User: The target is a TrbG/VirB9 family P-type conjugative transfer protein from an unclassified Rickettsia, possibly just one domain of it: MMKFKKFLQLLSLFLFIDITHAYDINHIGYGKEIPLTKDYRIRQYLYNPNEIFLLVIHHGFQSYIEVEKSEAIQTISLGDSYSWSINVLDNRVFIKSLEKYLQTNMTIITNKRIYQFDLVSKELDEYKERDFVYAIKFSYL

The starting binder is an antibody Fv: VH: EVQLVESGGGLVKPGGSLKLSCAASGFKFKNYNMSWVRQSPEKRLEWVATISMFSNKIYYPDSVKGRFTISRDNAKNTLYLQMSSLRSDDTAIYYCTRENQDRHAPEYWGQGTILTVSS VL: DIVVTQSPKFMSTSAGDRVSITCKARQDVSDRLNWYQQKPGQSPKLLIYRASNRHTGVPDRFTGSGSGTDFTLTISSVQSEDVADYFCQQRYGPQITFGAGTKLELK

Predicted structure:
Amino acid sequence: MMKFKKFLQLLSLFLFIDITHAYDINHIGYGKEIPLTKDYRIRQYLYNPNEIFLLVIHHGFQSYIEVEKSEAIQTISLGDSYSWSINVLDNRVFIKSLEKYLQTNMTIITNKRIYQFDLVSKELDEYKERDFVYAIKFSYL
Amino acid sequence: EVQLVESGGGLVKPGGSLKLSCAASGFKFKNYNMSWVRQSPEKRLEWVATISMFSNKIYYPDSVKGRFTISRDNAKNTLYLQMSSLRSDDTAIYYCTRENQDRHAPEYWGQGTILTVSS
Amino acid sequence: DIVVTQSPKFMSTSAGDRVSITCKARQDVSDRLNWYQQKPGQSPKLLIYRASNRHTGVPDRFTGSGSGTDFTLTISSVQSEDVADYFCQQRYGPQITFGAGTKLELK
């Protein structure tokens, strides 16, 4: 009976891990970071048109999204456009949050691709500098 | 140097139409949201339109919605305001403005063009 | 539309005096309130942004304060070049609204 309970407990933990990876609704569609950069604060993702990419912006700081060098940015649309500052330079989109603790979505449409993002604004904790993101970049198949 | 030069103002009868233009120079026009703001003869300031850098977000107050159309041509660095069904209370100086997103503001203003709506 | 109410409408003062202009929003606009100066024959110029930040080239005698619904522009020592109309402006969402203005004159 105790061995059966431990097996069921381990099976439940295994199913929870699998369910969490498969059914994490808050992270379903978030692209996976590829550890290709020397500094983890420059994040690289594999582009997939069926994925949503999470960008965490820290208030008082600037981050940018870089699309492929040959792409021309045609449209940027935000769910809330008055709490965020957007500047575009060639194939880069520079973003600031104008308030703390915000959440919205963002769509970037280029001549080649559509990018979907969730934008989240946080305050940078001095003990969590590892969370800061300078740039998001993409690899393409 | 940021420059905004409005043109196209004049005298129009009630019910008439007029199109204003704003020539922009000294900055990358396509990277900025743009607005029109008017000032009545009584010196009241009223915002009348905003257009985003990609023209995919356009806003009007109720006072001009359905009568005014803001547009832009990023290749020509030009902002437009098409006005129709004009009324005497549309008489004002019309300013072209460059918005600053960080400051929630029309930051740079032209010298304005005068619209008079009178019988 | 978020109405902003500006007072006083008119102010006559002496050079060197301290003056204050108030702006009240009908609802909370956070720090998204700006102040403009318009000298005779000129277009408005941004003076204070986001409640308390001086625009480039604005003298230190101009200070902005407040948040939420109540905002104040203070001129600590009025000078002759400060004769102008002053306007507050909010943009909490897509809509922009301006106060009715305050005319500042010297005696």
């Amino acid at each position: 009976m105790m061995k059966f309970k431990k097996f069921l407990q381990l099976l439940s933990l295994f199913l929870f891990i699998d369910i969490t990876h498969a059914y994490d609704i808050n992270h379903i569609g978030y692209g996976k970071e590829i550890p290709l950069t020397k500094d983890y604060r420059i994040r690289q993702y594999l582009y997939n048109p069926n994925e949503i990419f999470l960008l965490v912006i820290h208030h008082g700081f600037q981050s940018y999204i870089e699309v492929e060098k040959s792409e021309a940015i045609q449209t940027i649309s935000l769910g809330d456009s008055y709490s965020w500052s957007i500047n575009v330079l060639d194939n880069r989109v520079f973003i600031k949050s104008l308030e703390k603790y915000l959440q919205t979505n963002m769509t970037i449409i280029t001549n080649k691709r559509i990018y979907q993002f969730d934008l989240v604004s946080k305050e940078l904790d001095e003990y969590k500098e590892r969370d800061f993101v300078y740039a998001i970049k993409f690899s393409y198949l | 140097e940021v420059q905004l030069v409005e043109s196209g103002g004049g005298l129009v009868k009630p019910g008439g139409s007029l199109k204003l233009s704003c020539a922009a120079s000294g900055f990358k026009f396509k990277n900025y949201n743009m607005s029109w703001v008017r000032q009545s003869p009584e010196k009241r300031l009223e915002w009348v339109a905003t257009i985003s850098m990609f023209s995919n977000k356009i806003y009007y107050p109720d006072s001009v919605k359905g009568r005014f159309t803001i547009s832009r041509d990023n290749a020509k660095n030009t902002l437009y305001l098409q006005m129709s069904s004009l009324r005497s209370d549309d008489t004002a100086i019309y300013y072209c403005t460059r918005e600053n997103q960080d400051r929630h503001a029309p930051e740079y203003w032209g010298q304005g063009t005068i619209l008079t709506v009178s019988s | 539309d978020i109405v902003v109410t500006q007072s006083p409408k008119f102010m006559s003062t002496s050079a060197g005096d301290r003056v204050s202009i108030t702006c009240k929003a009908r609802q909370d606009v956070s720090d998204r309130l700006n102040w403009y100066q318009q000298k005779p024959g000129q277009s408005p110029k941004l003076l204070i942004y986001r409640a308390s930040n001086r625009h480039t080239g604005v003298p230190d005698r101009f200070t902005g304060s407040g948040s939420g619904t109540d905002f104040t522009l203070t001129i600590s020592s009025v000078q002759s070049e400060d004769v102008a109309d002053y306007f507050c402006q909010q943009r909490y969402g897509p809509q922009i609204t301006f106060g009715a203005g305050t005319k500042l004159e010297l005696k």

Where does it sit?

Advisor: It lies against target strands and loops between I73 and E99. Heavy-chain CDR-H2 follows target I73 to L78, and CDR-H3 meets the strand around target S85. Both chains surround target Y82, while target K96 and E99 form salt bridges with the binder. Numbering is sequential along each chain, not by an antibody scheme. All structures and binding outcomes here are computational predictions, and none has been measured.

User: What happens with heavy-chain Q101->N and light-chain R32->F together?

Advisor: Heavy-chain Q101, in CDR-H3, rests against target S85 and hydrogen-bonds to the I86 backbone. Light-chain R32, in CDR-L1, bonds to the target Y82 backbone and forms a salt bridge with target E99. This variant is predicted to bind worse, so the starting design remains the reference, meaning the best so far. No reliable pose emerges. Phenylalanine cannot replace arginine's polar bonds, a plausible cost, but this variant does not separate the edits.

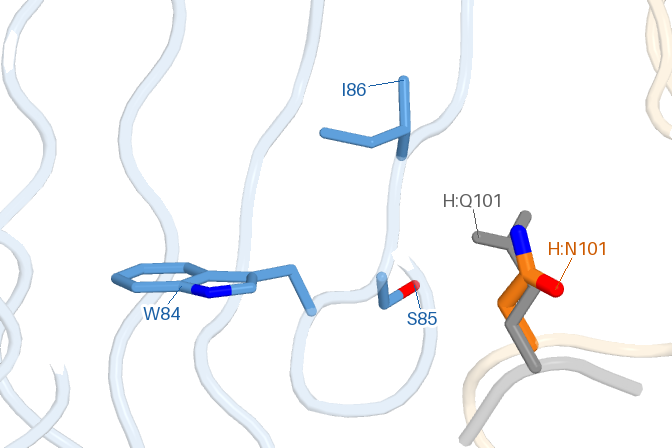
Heavy-chain Q101->N, with the old side chain gray, the new one orange, and target W84, S85 and I86 blue. Throughout, dashed lines are the polar contacts of just the one model drawn; the discussion ignores those that don't recur across predictions.

User: What about heavy-chain S52->T?

Advisor: This CDR-H2 serine has no consistent contact with the target. The edit is expected to hurt and is dropped. The variant's placement is uncertain, and contacts do not explain the loss, though the added methyl group might crowd the loop.

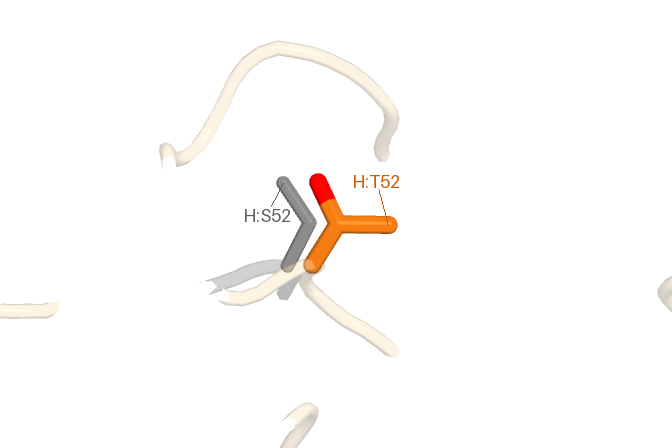
Heavy-chain S52->T, with no target residue near enough to draw.

User: And heavy-chain S55->D with heavy-chain Q101->N?

Advisor: Heavy-chain S55, in CDR-H2, makes no lasting target contact, while Q101 meets target S85 and I86. Predicted binding is stronger, and both edits enter the reference.

Heavy-chain N101 keeps the bond to the target I86 backbone and adds one to N87, whereas heavy-chain D55 finds no regular partner. Elsewhere, heavy-chain M53 gains contact with target I86, heavy-chain D102 with target N87, and heavy-chain H104 with target Y82. The shorter amide may seat CDR-H3 more closely, although neither edit can take the credit alone. Since Q101->N appears here too, light-chain R32->F becomes the likelier cause of the earlier loss.

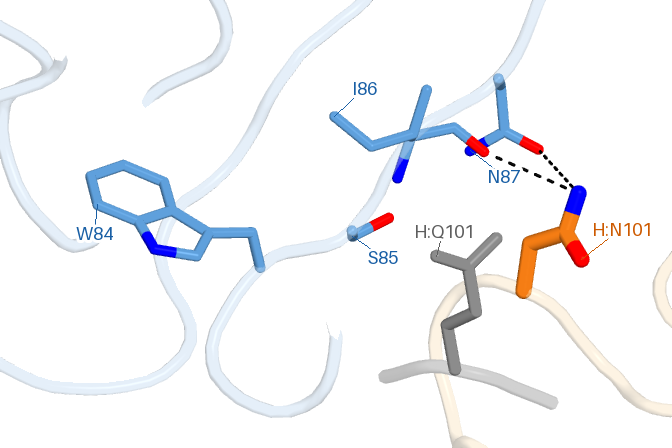
Heavy-chain Q101->N beside target W84, S85, I86 and N87.

User: How do heavy-chain D102->N and H104->W fare together?

Advisor: Both sit in CDR-H3. The aspartate hydrogen-bonds to target S85 and N87 and pairs with the charge of K96. The histidine lies against target Y82 and bonds to the W84 backbone. The pair is predicted to be severely damaging and is not kept. The new contacts cannot be established. Asparagine gives up the salt bridge, and tryptophan may be too large for the histidine's space, so either could be responsible.

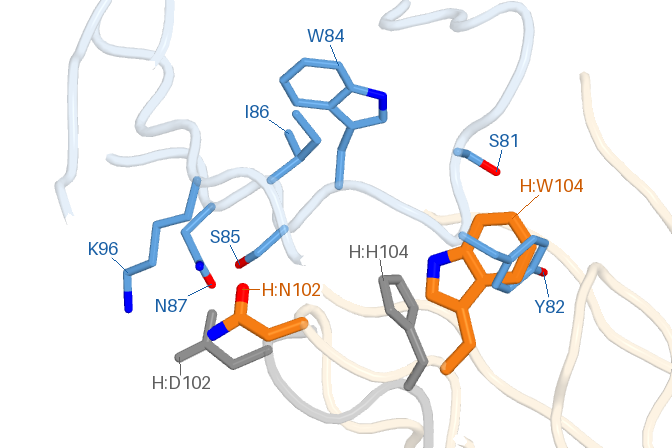
Heavy-chain D102->N and H104->W laid onto the earlier design's pose, with target S81, Y82, W84, S85, N87 and K96.

User: What does light-chain R91->S do?

Advisor: This CDR-L3 arginine both leans on target Y82 and hydrogen-bonds to it. With serine, predicted binding is weaker, so arginine stays. There is no dependable structure for the variant, but serine is probably too short to reach the tyrosine.

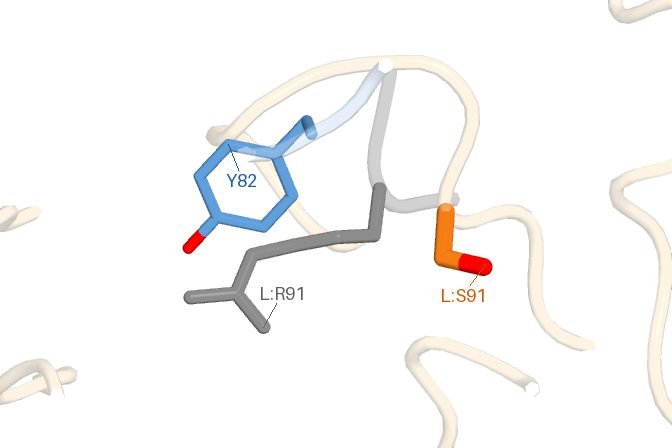
Light-chain R91->S beside target Y82.

User: And heavy-chain N33->F?

Advisor: The asparagine, in CDR-H1, does not consistently reach the target. This edit is predicted to be advantageous and joins the reference. The new ring sits against target Y82, and heavy-chain N56 gains a hydrogen bond to target S77. Phenylalanine likely fills unused space beside the tyrosine, covering its ring as a small polar amide cannot.

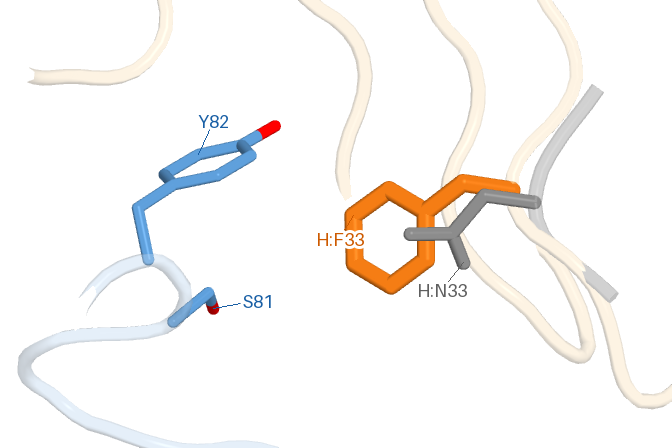
Heavy-chain N33->F with target S81 and Y82.

User: What about heavy-chain H104->R?

Advisor: In the current reference, this histidine touches target Y82 and hydrogen-bonds to the backbone at S81 and W84. The variant is predicted to bind far worse and is set aside. It cannot be placed with confidence. A compact ring seems to suit this spot, combining packing and backbone bonds in a geometry that a long, flexible arginine may not reproduce.

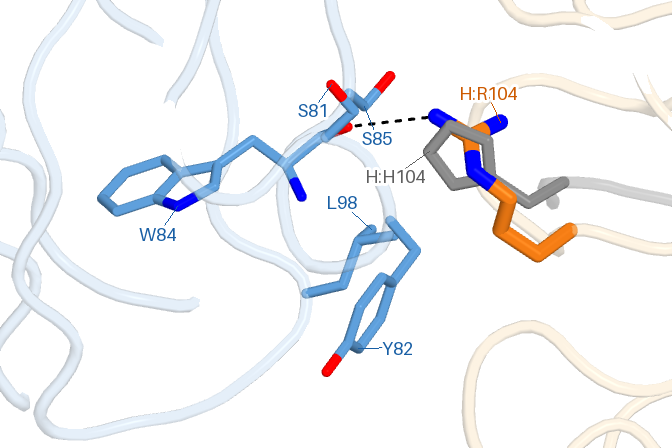
Heavy-chain H104->R among target S81, Y82, W84, S85 and L98.

User: How does heavy-chain M53->N compare?

Advisor: This CDR-H2 methionine nestles against target I86. The edit is expected to hurt greatly, leaving the reference unchanged. Although the resulting pose is unclear, a shorter, polar side chain presumably loses the hydrophobic contact with the isoleucine.

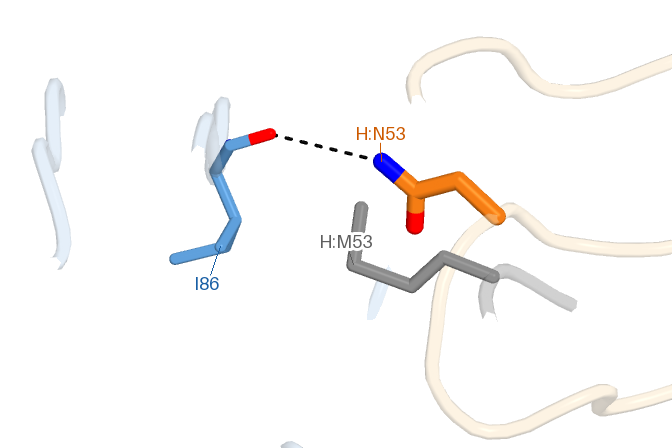
Heavy-chain M53->N next to target I86.

User: What about light-chain S30->P with light-chain P94->R?

Advisor: The CDR-L1 serine hydrogen-bonds to target E99, and the CDR-L3 proline rests on target Y82. Predicted binding is much weaker, so neither edit carries forward. No trustworthy arrangement is available to inspect. One edit removes a hydroxyl, the other puts a large charged group beside the tyrosine, and adding or removing proline can reshape either loop. Their shares of the loss are unknown.

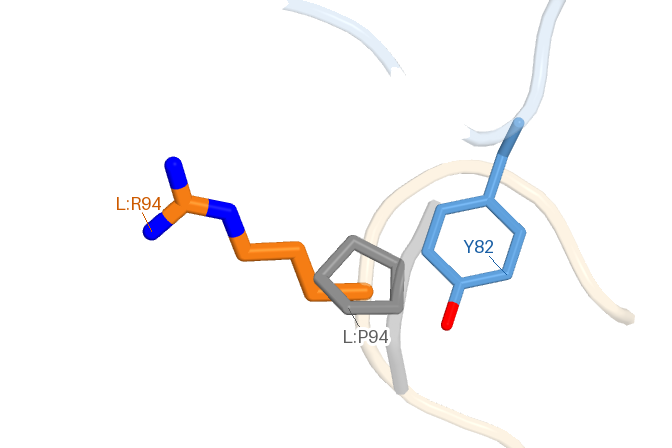
Light-chain P94->R laid onto the earlier design's pose, beside target Y82.

User: And heavy-chain Y59->F with heavy-chain D102->M?

Advisor: The CDR-H2 tyrosine contacts target Y82, while the aspartate engages target S85, N87 and K96. This variant is predicted to bind far worse, and the reference stands. Its contacts are unresolved. Phenylalanine preserves the ring, but methionine abandons the aspartate's charge and hydrogen bonds. That makes heavy-chain D102 the likelier source, though it is not edited in isolation.

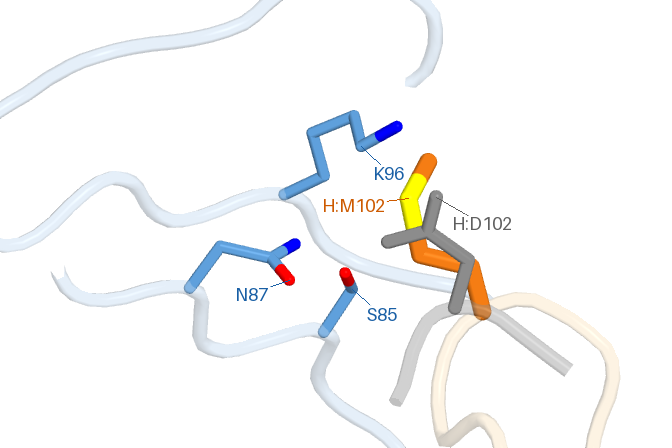
Heavy-chain D102->M laid onto the earlier design's pose, with target S85, N87 and K96.

User: What does heavy-chain P106->F do?

Advisor: This CDR-H3 proline has no regular partner on the target. Replacing it is predicted to be highly damaging, so it stays. The variant has no well-defined pose, and direct contacts offer no explanation. Proline may help hold the loop in shape.

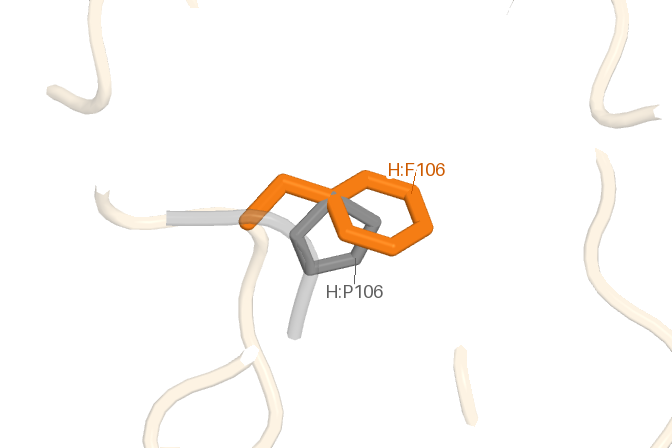
Heavy-chain P106->F, with no target residue close enough to show.

User: How about heavy-chain T50->I and K57->R?

Advisor: Both are in CDR-H2, where the threonine only grazes target Y82 and the lysine hydrogen-bonds to the target L78 backbone. Together the edits are expected to hurt badly and are discarded. With no reliable model of the complex, the cause is open. Isoleucine could crowd the tyrosine, or arginine's broader tip could fit the backbone poorly despite its matching charge.

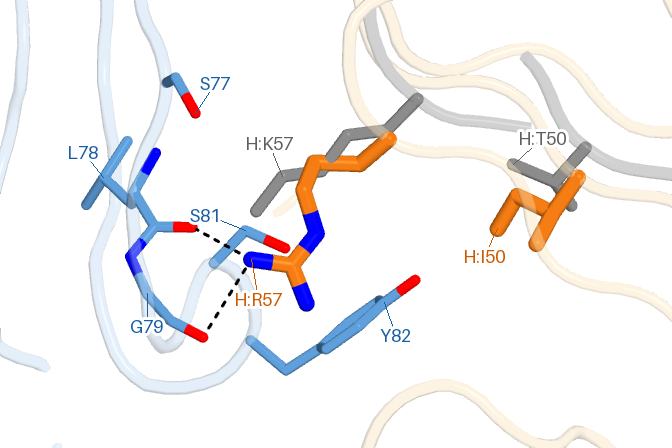
Heavy-chain T50->I and K57->R with target S77, L78, G79, S81 and Y82.

User: What happens with light-chain R91->S on the present reference?

Advisor: Here the arginine still lies against target Y82, but without the hydrogen bond. Predicted binding is far weaker with serine, and arginine is again retained. The variant's position is uncertain, but losses in both backgrounds suggest that the long side chain matters for packing, beyond any hydrogen bond.

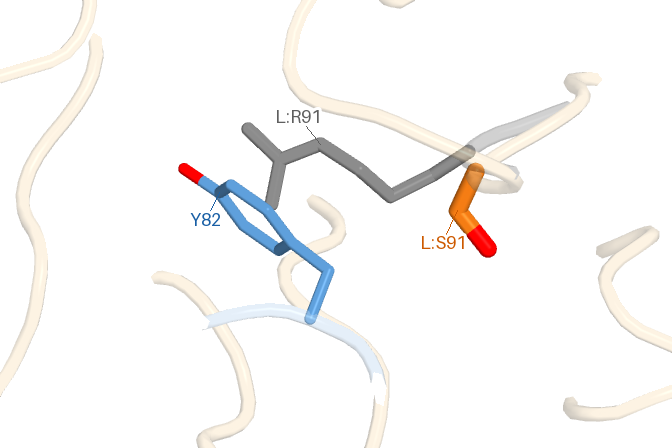
Light-chain R91->S laid onto the earlier design's pose, near target Y82.

User: And heavy-chain R103->N?

Advisor: This CDR-H3 arginine makes no persistent target contact. The edit is expected to help, and the variant becomes the reference. Asparagine makes no such contact either, but the heavy-chain N101 backbone gains a hydrogen bond to target S85, and light-chain R32 now touches target L98. The benefit therefore looks indirect, perhaps because a smaller, neutral residue lets the loop settle.

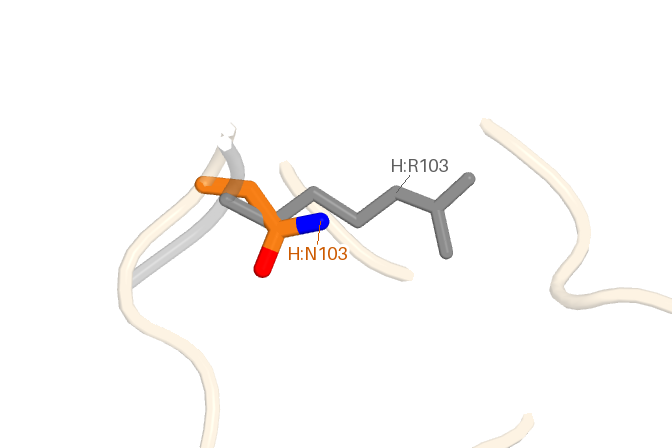
Heavy-chain R103->N, with no target residue within drawing range.

User: What about heavy-chain E99->M?

Advisor: This CDR-H3 glutamate just brushes target Y82. The variant is predicted to bind much worse and is not adopted. It yields no convincing pose, and so slight a contact hardly explains the loss. The glutamate may instead support the antibody's own loop structure.

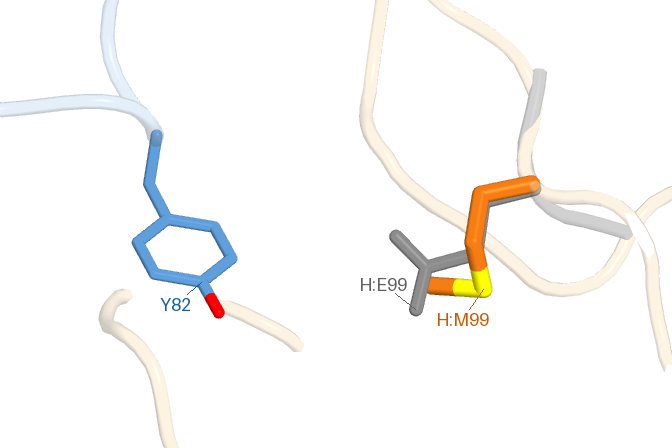
Heavy-chain E99->M near target Y82.

User: Which design is best overall?

Advisor: It carries heavy-chain N33->F, S55->D, Q101->N and R103->N, with the light chain unchanged: VH: EVQLVESGGGLVKPGGSLKLSCAASGFKFKNYFMSWVRQSPEKRLEWVATISMFDNKIYYPDSVKGRFTISRDNAKNTLYLQMSSLRSDDTAIYYCTRENNDNHAPEYWGQGTILTVSS VL: DIVVTQSPKFMSTSAGDRVSITCKARQDVSDRLNWYQQKPGQSPKLLIYRASNRHTGVPDRFTGSGSGTDFTLTISSVQSEDVADYFCQQRYGPQITFGAGTKLELK

It is predicted to bind far better than the start, with moderate confidence in the modelled interface.

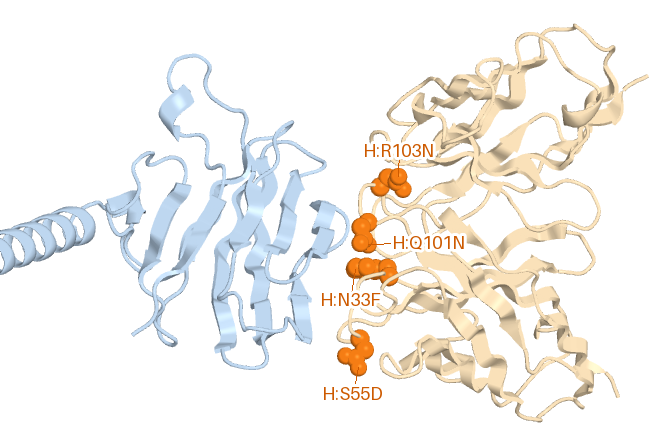
The whole final complex, with the target pale blue, the binder pale orange, and side chains that differ from the start as orange spheres.

User: What does this target want from a binder?

Advisor: The predictions favor enclosing target Y82 with the rings of heavy-chain F33, Y59 and H104, alongside light-chain R91 and P94. Along the strands, they favor hydrophobic heavy-chain M53 against target I76 and I86. Aromatic heavy-chain F54 covers target I73 to I76, and polar heavy-chain N56 bonds to target S77, though no variant tests those two.

Polar partners complete the modelled interface. Heavy-chain K57, N101 and H104 bond to the target backbone, acidic heavy-chain D102 meets target S85, N87 and K96, and the light-chain S30 hydroxyl and basic R32 meet target E99. Much of that evidence comes from paired edits.

The predictions argue against removing those charges, shortening heavy-chain M53 or light-chain R91 to small polar residues, or enlarging heavy-chain H104. They also favor keeping heavy-chain S52, E99 and P106, and asparagine over arginine at heavy-chain 103, so a position with little target contact should not be assumed free to change.